# Nanobody mutations against a putative transcriptional regulator from Herbiconiux

Target sequence: MGGLPVCDVEVVYSVLGIDPARPELLRTLLALGPTTVEAAARAAGLSDGAALQRDVDELVAAGLVHETADAGERLFTADATAIEAMFHSLWRHIDRFGI

Starting nanobody, numbered sequentially along the chain: QVQLQESGGGLVQPGGSLRLSCAASGRIFSNSLYSWFRQAPGKEREFVAVAFGLLDFAFYADSVQGRFTVSRDDAKNTVYLQMNSLKPEDTAVYYCAIIELLPSGSFEKYWGQGTQVTVSS

The predicted pose of the binder on its target:
């Protein structure tokens, strides 16, 4: 039986999920370093709107993106270490269950 | 349904290089993991490398770290394993696998048939 931890699956799904905007956003944030949602959207070729802001907020809540403030601007930074750890954990899970 | 075919194996001298290819037929999603395994005679299949979809993260077995590199070409639906500084201990049948995360939260794994790599002194 060995059920999957719900939080691990949900974290993977929020990064890899059915919405391709999240992987593209995360890759773009990793490339740019600290940046605004607007700049990241422009670089990723994504629409800057409520849906994208929800994606950013969920990545922050998952601990994969960090928000800071600089001169009144909200800046977001992808946490490469956290993202790598999540994928390593996912890989160990997949390997353990012989999928 | 994804089908995988490895190529690029062969006989090479120690210190040499080979590039393995894994061509996929069918659709590959951006949320797939691309992996390489190997199996030497009389040994269990062992992990070599894994790379993640659109992200530039990859993990390697300690025994190949710094010598092997995974890459991909999305236009060709092909994953590569560049193997440098080859040693006799790298002799094995090399397998690629693609692991697809489905919307249900389950995984689908697809294996290739393998390609022989022989490193002889």
């Amino acid at each position: 039986m060995g059920g999957l931890p719900v939080c691990d699956v949900e974290v993977v799904y929020s990064v890899l999920g059915i919405d391709p905007a999240r992987p593209e956003l995360l890759r773009t944030l990793l490339a740019l370093g600290p940046t605004t949602v607007e700049a990241a959207a422009r670089a990723a070729g994504l629409s800057d709107g409520a849906a994208l802001q929800r994606d950013v907020d969920e990545l922050v809540a998952a601990g994969l993106v960090h928000e800071t403030a600089d001169a009144g601007e909200r800046l977001f930074t992808a946490d490469a270490t956290a993202i790598e750890a999540m994928f390593h954990s996912l890989w160990r899970h997949i390997d353990r269950f012989g999928i | 349904q994804v089908q995988l075919q490895e190529s690029g194996g062969g006989l090479v001298q120690p210190g040499g290089s080979l590039r393995l290819s894994c061509a996929a037929s069918g659709r590959i999603f951006s949320n797939s993991l691309y992996s390489w395994f190997r199996q030497a005679p009389g040994k269990e299949r062992e992990f070599v490398a894994v790379a993640f979809g659109l992200l530039d993260f990859a993990f390697y077995a300690d025994s190949v770290q710094g010598r092997f590199t995974v890459s991909r070409d999305d236009a060709k639906n092909t994953v590569y394993l560049q193997m440098n500084s080859l040693k006799p201990e790298d002799t094995a049948v090399y397998y690629c696998a693609i692991i697809e995360l489905l919307p249900s939260g389950s995984f689908e794994k697809y294996w290739g048939q393998g390609t022989q790599v022989t490193v002889s002194s």

All structures and effects on binding described here come from computation, not from experiment.

## Design 1: Phe52Leu/Ile99Val

Introducing Phe52Leu/Ile99Val into the starting nanobody is predicted to lower binding. Binder Phe52, in CDR2, packs against target Phe87, and binder Ile99, in CDR3, against target Trp91 and Ile94. Both replacements are smaller and could loosen this hydrophobic packing, but the variant cannot be placed reliably on the target, and their effects cannot be separated. The starting nanobody remains the best design so far.

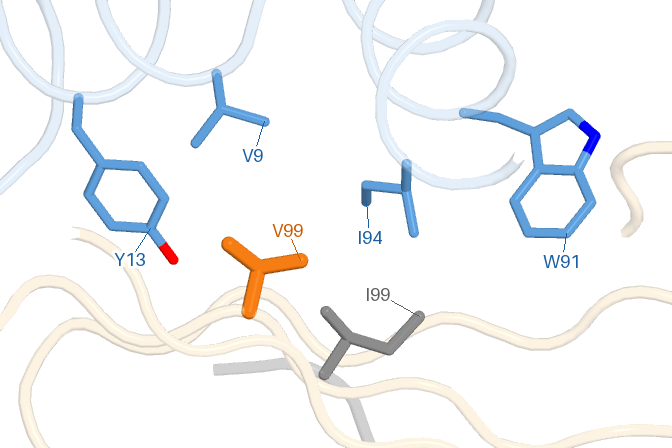
Binder Ile99Val with target Val9, Tyr13, Trp91 and Ile94, showing the old side chain in gray, the new one in orange and target residues in blue. Here and below, any dashes link polar atoms that lie close in one sampled model; the text goes by what most predictions agree on, which may be fewer bonds.

## Design 2: Val50Ala/Ile99Leu

With Val50Ala/Ile99Leu, the best design so far is expected to remain the better binder. Binder Val50, in CDR2, and Ile99 both rest on target Trp91. Alanine shortens one side chain and leucine moves the branch point of the other, so the fit around this large ring may suffer. No dependable complex is obtained, and both mutations are dropped.

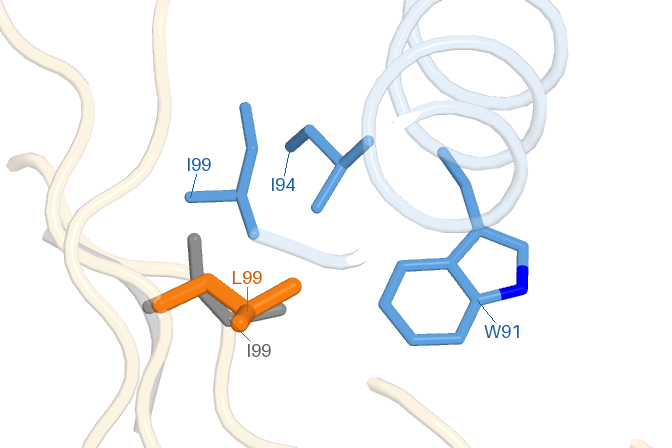
Binder Ile99Leu, overlaid on the earlier design's pose, with target Trp91, Ile94 and Ile99.

## Design 3: Leu33Ser

The predicted effect of Leu33Ser is weaker binding. Binder Leu33, in CDR1, only grazes target Leu90 and Ile94, yet with serine the binding mode becomes uncertain. A small polar residue may suit these greasy surroundings poorly, or leucine may help support the binder's loops. Leu33 stays.

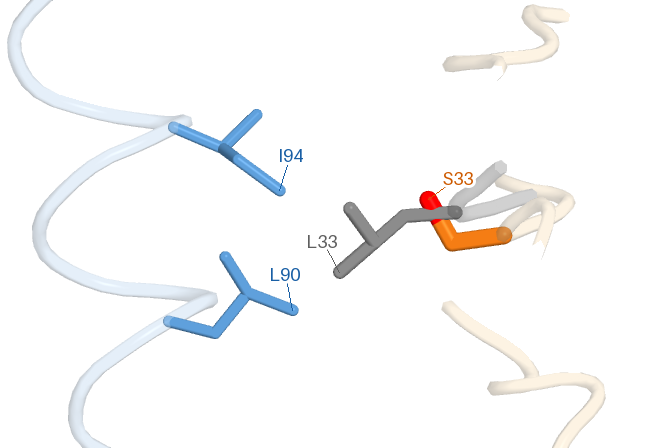
Binder Leu33Ser with target Leu90 and Ile94.

## Design 4: Leu33Trp/Leu54Met

The Leu33Trp/Leu54Met variant is expected to bind about as tightly as the best design so far. Binder Trp33 packs against target Phe87, Leu90, Trp91 and Ile94. In CDR2, Met54 settles on target Pro23 and Glu24, which leucine only brushed. Binder Phe107, however, loses target Leu90. Position 33 appears to tolerate hydrophobic bulk, but the added contacts bring no net gain, and neither mutation is kept.

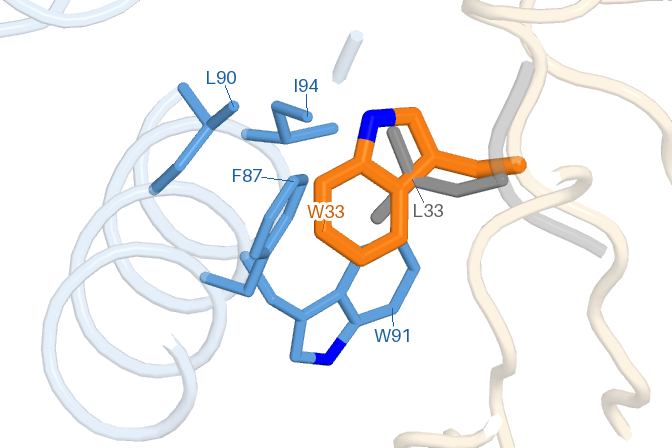
Binder Leu33Trp with target Phe87, Leu90, Trp91 and Ile94.

## Design 5: Leu102Tyr/Pro103Thr

Leu102Tyr/Pro103Thr, compared with the best design so far, is predicted to preserve affinity. In CDR3, Tyr102 skims target Tyr13 as leucine did, while Thr103 meets target Gly17 in place of proline's partner, Ile18. The backbone of binder Gly105 gains a hydrogen bond to Tyr13, and binder Phe107 trades target Leu90 for Phe97. The loop seems to rearrange without fitting better, and the pair is set aside.

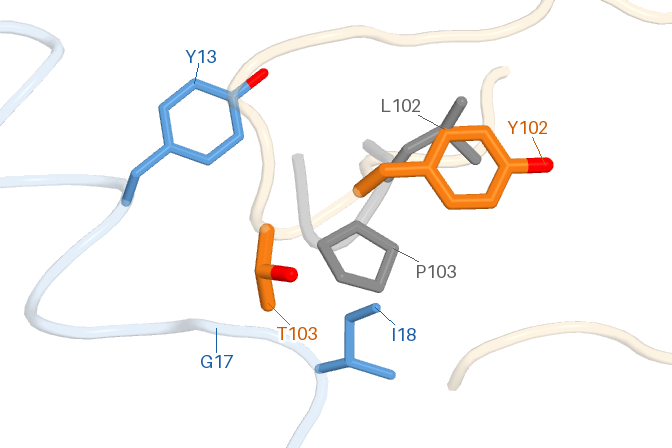
Binder Leu102Tyr/Pro103Thr with target Tyr13, Gly17 and Ile18.

## Design 6: Leu101Glu

Introducing Leu101Glu is expected to lower binding. Binder Leu101, in CDR3, lies at the edge of contact with target Val12, Tyr13 and Leu16. These residues offer no positive charge to compensate a carboxylate, which may explain why the variant finds no convincing position on the target. Leucine is retained.

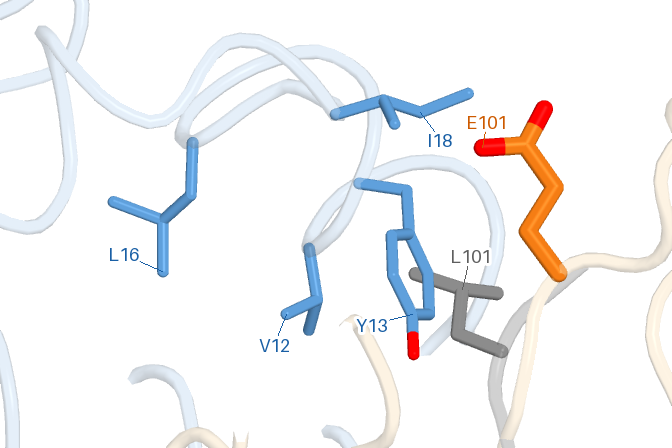
Binder Leu101Glu with target Val12, Tyr13, Leu16 and Ile18.

## Design 7: Leu55Tyr/Leu101Ile

With Leu55Tyr/Leu101Ile, the best design so far is predicted to be matched as a binder. Binder Leu55, in CDR2, packs against target Arg27 and Phe87. Tyrosine keeps these, extends to Pro23, Leu26 and Leu30, and hydrogen-bonds to the Pro23 backbone. Binder Ile101 packs against target Tyr13 and Gly17. The contacts do not explain the lack of gain, and one mutation could be offsetting the other. Neither is carried forward.

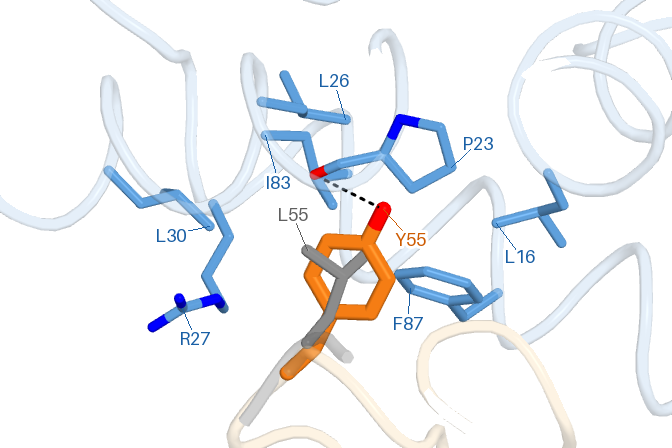
Binder Leu55Tyr with target Leu16, Pro23, Leu26, Arg27, Leu30, Ile83 and Phe87.

## Design 8: Leu102Ser

The expected effect of Leu102Ser is that binding becomes neither stronger nor weaker. The marginal contact of binder Leu102 with target Tyr13 gives way to a backbone hydrogen bond to the same residue. Since tyrosine is also tolerated here in design 5, this side chain probably matters little. The mutation is not adopted.

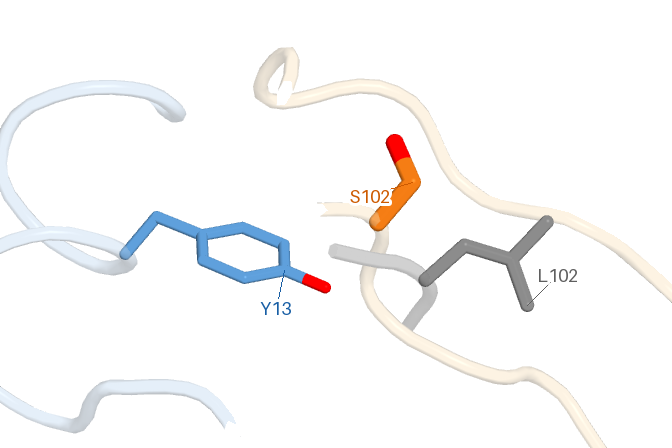
Binder Leu102Ser with target Tyr13.

## Design 9: Leu55Tyr/Pro103Arg

The Leu55Tyr/Pro103Arg variant is predicted to bind less tightly than the best design so far, and its placement is unreliable. Tyr55 is accommodated in design 7, so suspicion falls on Arg103, which puts a long, charged side chain where binder Pro103 packs against target Ile18. Neither mutation is tested alone, and both are discarded.

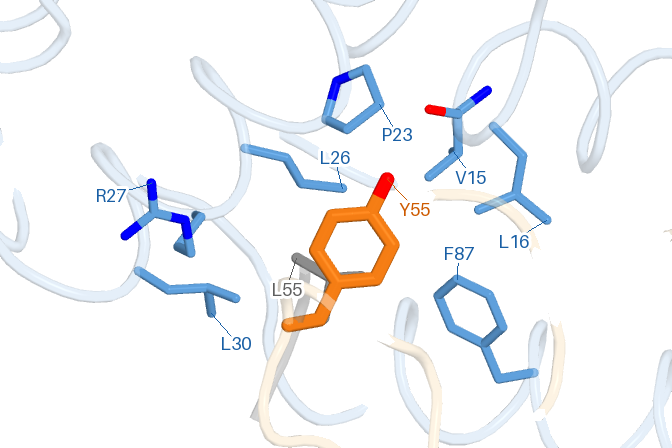
Binder Leu55Tyr, overlaid on the earlier design's pose, with target Val15, Leu16, Pro23, Leu26, Arg27, Leu30 and Phe87.

## Design 10: Val50Leu/Leu55Arg

Val50Leu/Leu55Arg is predicted to reduce affinity relative to the best design so far. Leucine at binder position 50 may crowd target Trp91, while arginine at 55 would bring a positive charge close to target Arg27 and the nonpolar Phe87. Without a trustworthy complex, both explanations remain tentative. The starting sequence stands.

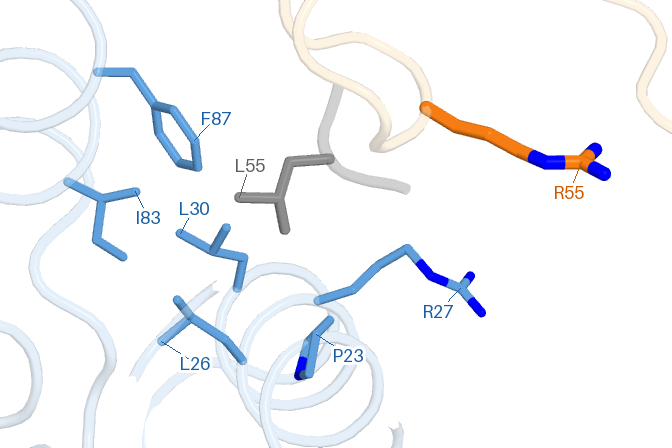
Binder Leu55Arg, overlaid on the earlier design's pose, with target Pro23, Leu26, Arg27, Leu30, Ile83 and Phe87.

## Design 11: Gly105Thr

Introducing Gly105Thr is predicted to raise binding. Binder Gly105, in CDR3, hardly reaches target Val9. Threonine packs against Val9, Glu10 and Tyr13, and its backbone hydrogen-bonds to target Tyr13 and His93. Binder Phe107 moves onto target Phe97 and away from Leu90 and Ile99. The small branched side chain plausibly fills unused space and steadies the loop between target helices. This variant becomes the best design so far.

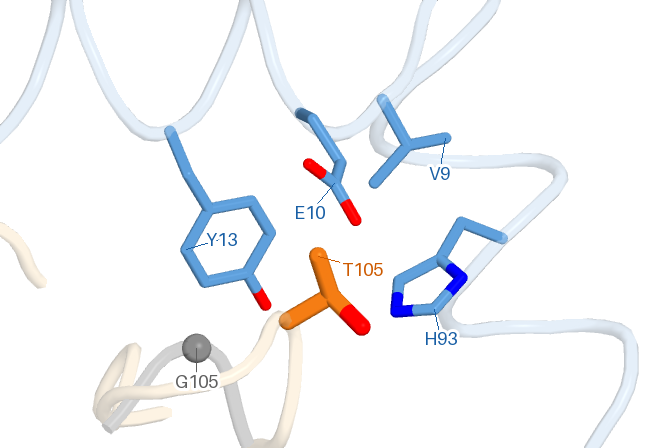
Binder Gly105Thr with target Val9, Glu10, Tyr13 and His93.

## Design 12: Ile99Trp/Ser106Leu

With Ile99Trp/Ser106Leu added, the best design so far is expected to remain the better binder. Binder Trp99 keeps target Trp91 and Ile94 and also reaches target Ile99. In CDR3, Leu106 packs against target Val9 and Glu10 but lacks the backbone hydrogen bond that Ser106 makes to Tyr13. Binder Thr105 loses Val9 and Glu10, and binder Leu101 loses target Leu90. The larger residues seem to displace useful neighbors, and both are rejected.

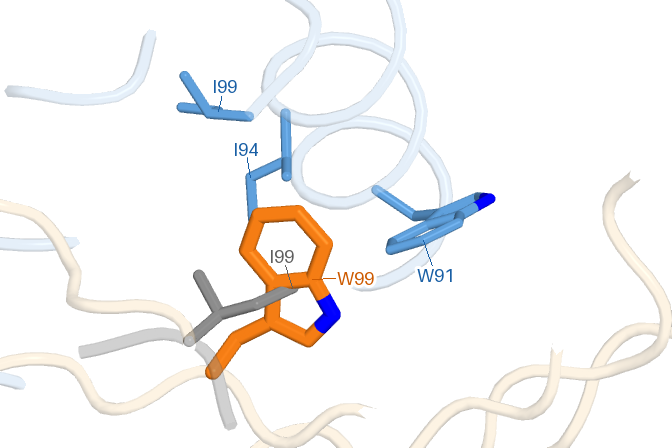
Binder Ile99Trp with target Trp91, Ile94 and Ile99.

## Design 13: Phe57Tyr/Ile99Pro

The predicted effect of Phe57Tyr/Ile99Pro is much weaker binding, with no credible bound arrangement. Binder Phe57, in CDR2, packs against target Leu30, Ile83, Glu84 and Phe87, where an added hydroxyl may fit poorly. Proline at binder position 99 removes a backbone hydrogen-bond donor and could distort the base of CDR3, along with its packing on target Trp91 and Ile94. Either could be responsible, and neither is kept.

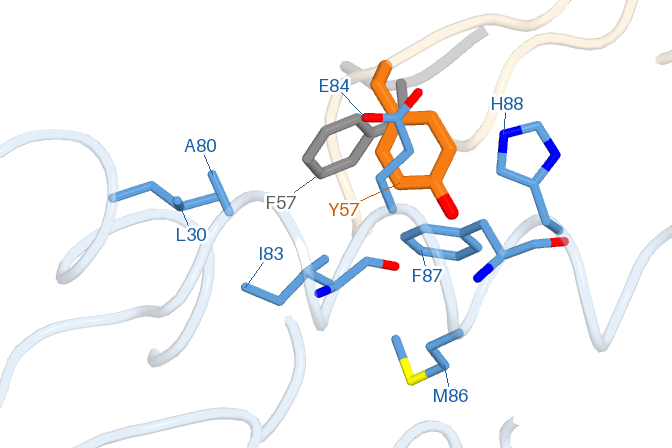
Binder Phe57Tyr, overlaid on the earlier design's pose, with target Leu30, Ala80, Ile83, Glu84, Met86, Phe87 and His88.

## Design 14: Leu101Ile

Taken alone, the Leu101Ile variant is expected to bind less tightly than the best design so far. With Thr105 present, binder Leu101 packs against target Tyr13, Leu16 and Leu90, whereas the isoleucine variant has no well-defined pose. Branching nearer the backbone may fit this site poorly. The neutral result in design 7 could reflect a looser site before Thr105, or compensation by Tyr55. Leu101 stays.

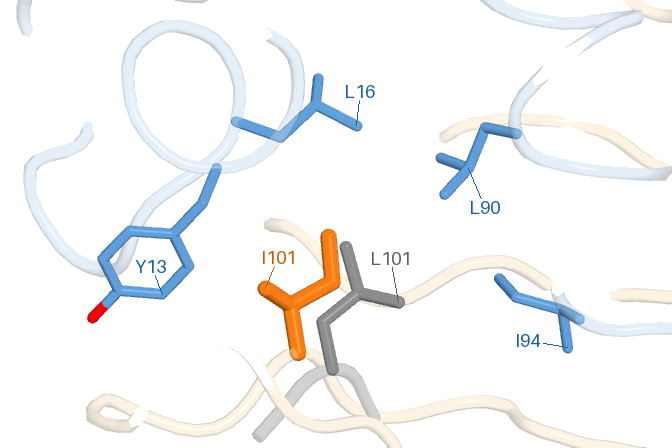
Binder Leu101Ile with target Tyr13, Leu16, Leu90 and Ile94.

## Design 15: Phe52Leu/Gly53Leu

Phe52Leu/Gly53Leu, compared with the best design so far, is predicted to enhance affinity. Binder Leu52 keeps the packing that phenylalanine makes here with target Leu16 and Phe87. Position 53 has no consistent target contact before or after, and binder Leu55 and Phe59 both lose Phe87. The contacts therefore do not explain the gain, although replacing glycine may stiffen CDR2. Because Phe52Leu also appears in the poorer design 1, its effect may depend on context. Both mutations are carried forward.

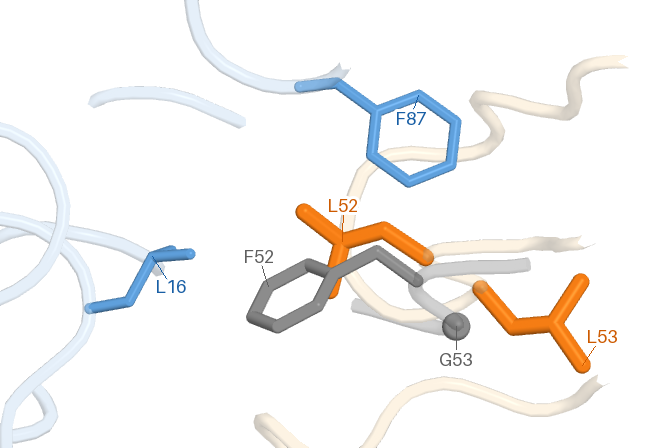
Binder Phe52Leu/Gly53Leu with target Leu16 and Phe87.

## Design 16: Phe57Val/Phe59His

With Phe57Val/Phe59His, the best design so far is predicted to be outperformed by a wide margin. Binder Val57 retains target Phe87 but gives up Leu30, Ile83 and Glu84. His59, also in CDR2, keeps phenylalanine's contacts with target His88 and Trp91 and adds Phe87. Binder Leu54 gains target Arg27 and Leu55 gains Ile83, while binder Phe107 loses target His93. Smaller side chains may let CDR2 seat more closely, though the gain belongs to the pair. Both are kept.

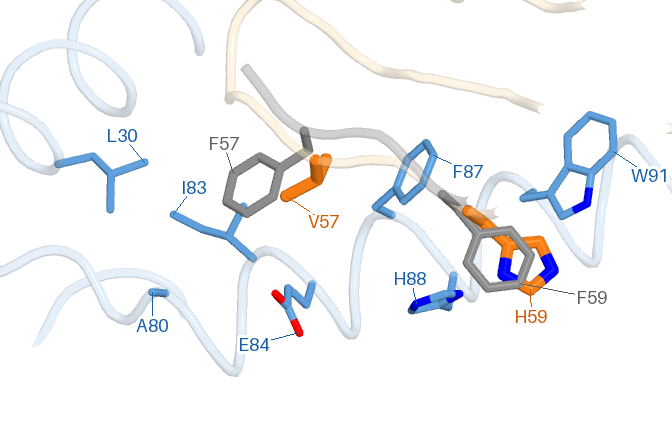
Binder Phe57Val/Phe59His with target Leu30, Ala80, Ile83, Glu84, Phe87, His88 and Trp91.

## Final design

The best design overall carries Phe52Leu/Gly53Leu/Phe57Val/Phe59His/Gly105Thr. It is predicted to bind far better than the starting nanobody, and its interface is modelled with confidence.

Final sequence: QVQLQESGGGLVQPGGSLRLSCAASGRIFSNSLYSWFRQAPGKEREFVAVALLLLDVAHYADSVQGRFTVSRDDAKNTVYLQMNSLKPEDTAVYYCAIIELLPSTSFEKYWGQGTQVTVSS

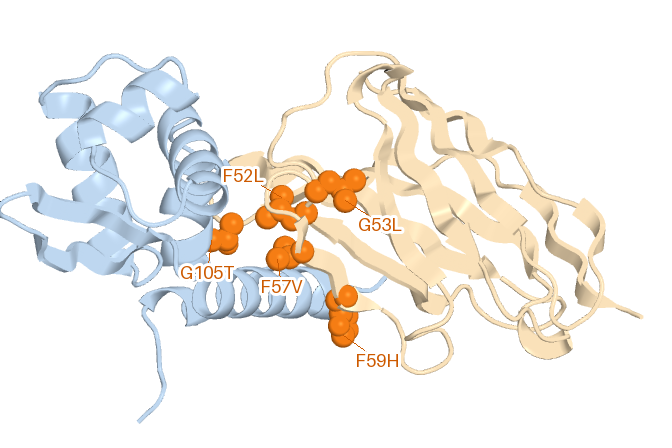
The final complex, with the target in pale blue, the binder in pale orange and side chains that differ from the start as orange spheres.

## What the target wants from a binder

The predictions favor closely fitted, mostly hydrophobic side chains over the target helix bearing Phe87, Leu90, Trp91 and Ile94. Binder Leu52, Val57 and His59 surround Phe87, while Phe47, Val50 and His59 cover Trp91. Binder Leu33 and Leu101 meet Leu90, and binder Ile99 and Phe107 meet Ile94. At the edges, binder Leu54 and Leu55 lie along target Arg27, and framework Phe37, Arg45 and Trp111 enclose target Ile99.

Hydrogen bonding relies on backbone atoms, linking binder Thr105 and Ser106 to target Tyr13, Thr105 to His93, Asn31 to Leu16 and Lys109 to Gly98. Threonine at 105 is the only improvement traced to a single mutation. Valine at 57 with histidine at 59 is favored over the original phenylalanines, as is the leucine pair at 52 and 53, while position 102 is permissive.

The predictions disfavor serine at binder position 33, glutamate at 101 and, alongside Thr105, isoleucine at 101. Arginine at 55 or 103 and all tested replacements of binder Val50 or Ile99 also appear only in poorer designs, though always with a second mutation. Added bulk and extra contacts do not by themselves improve predicted binding.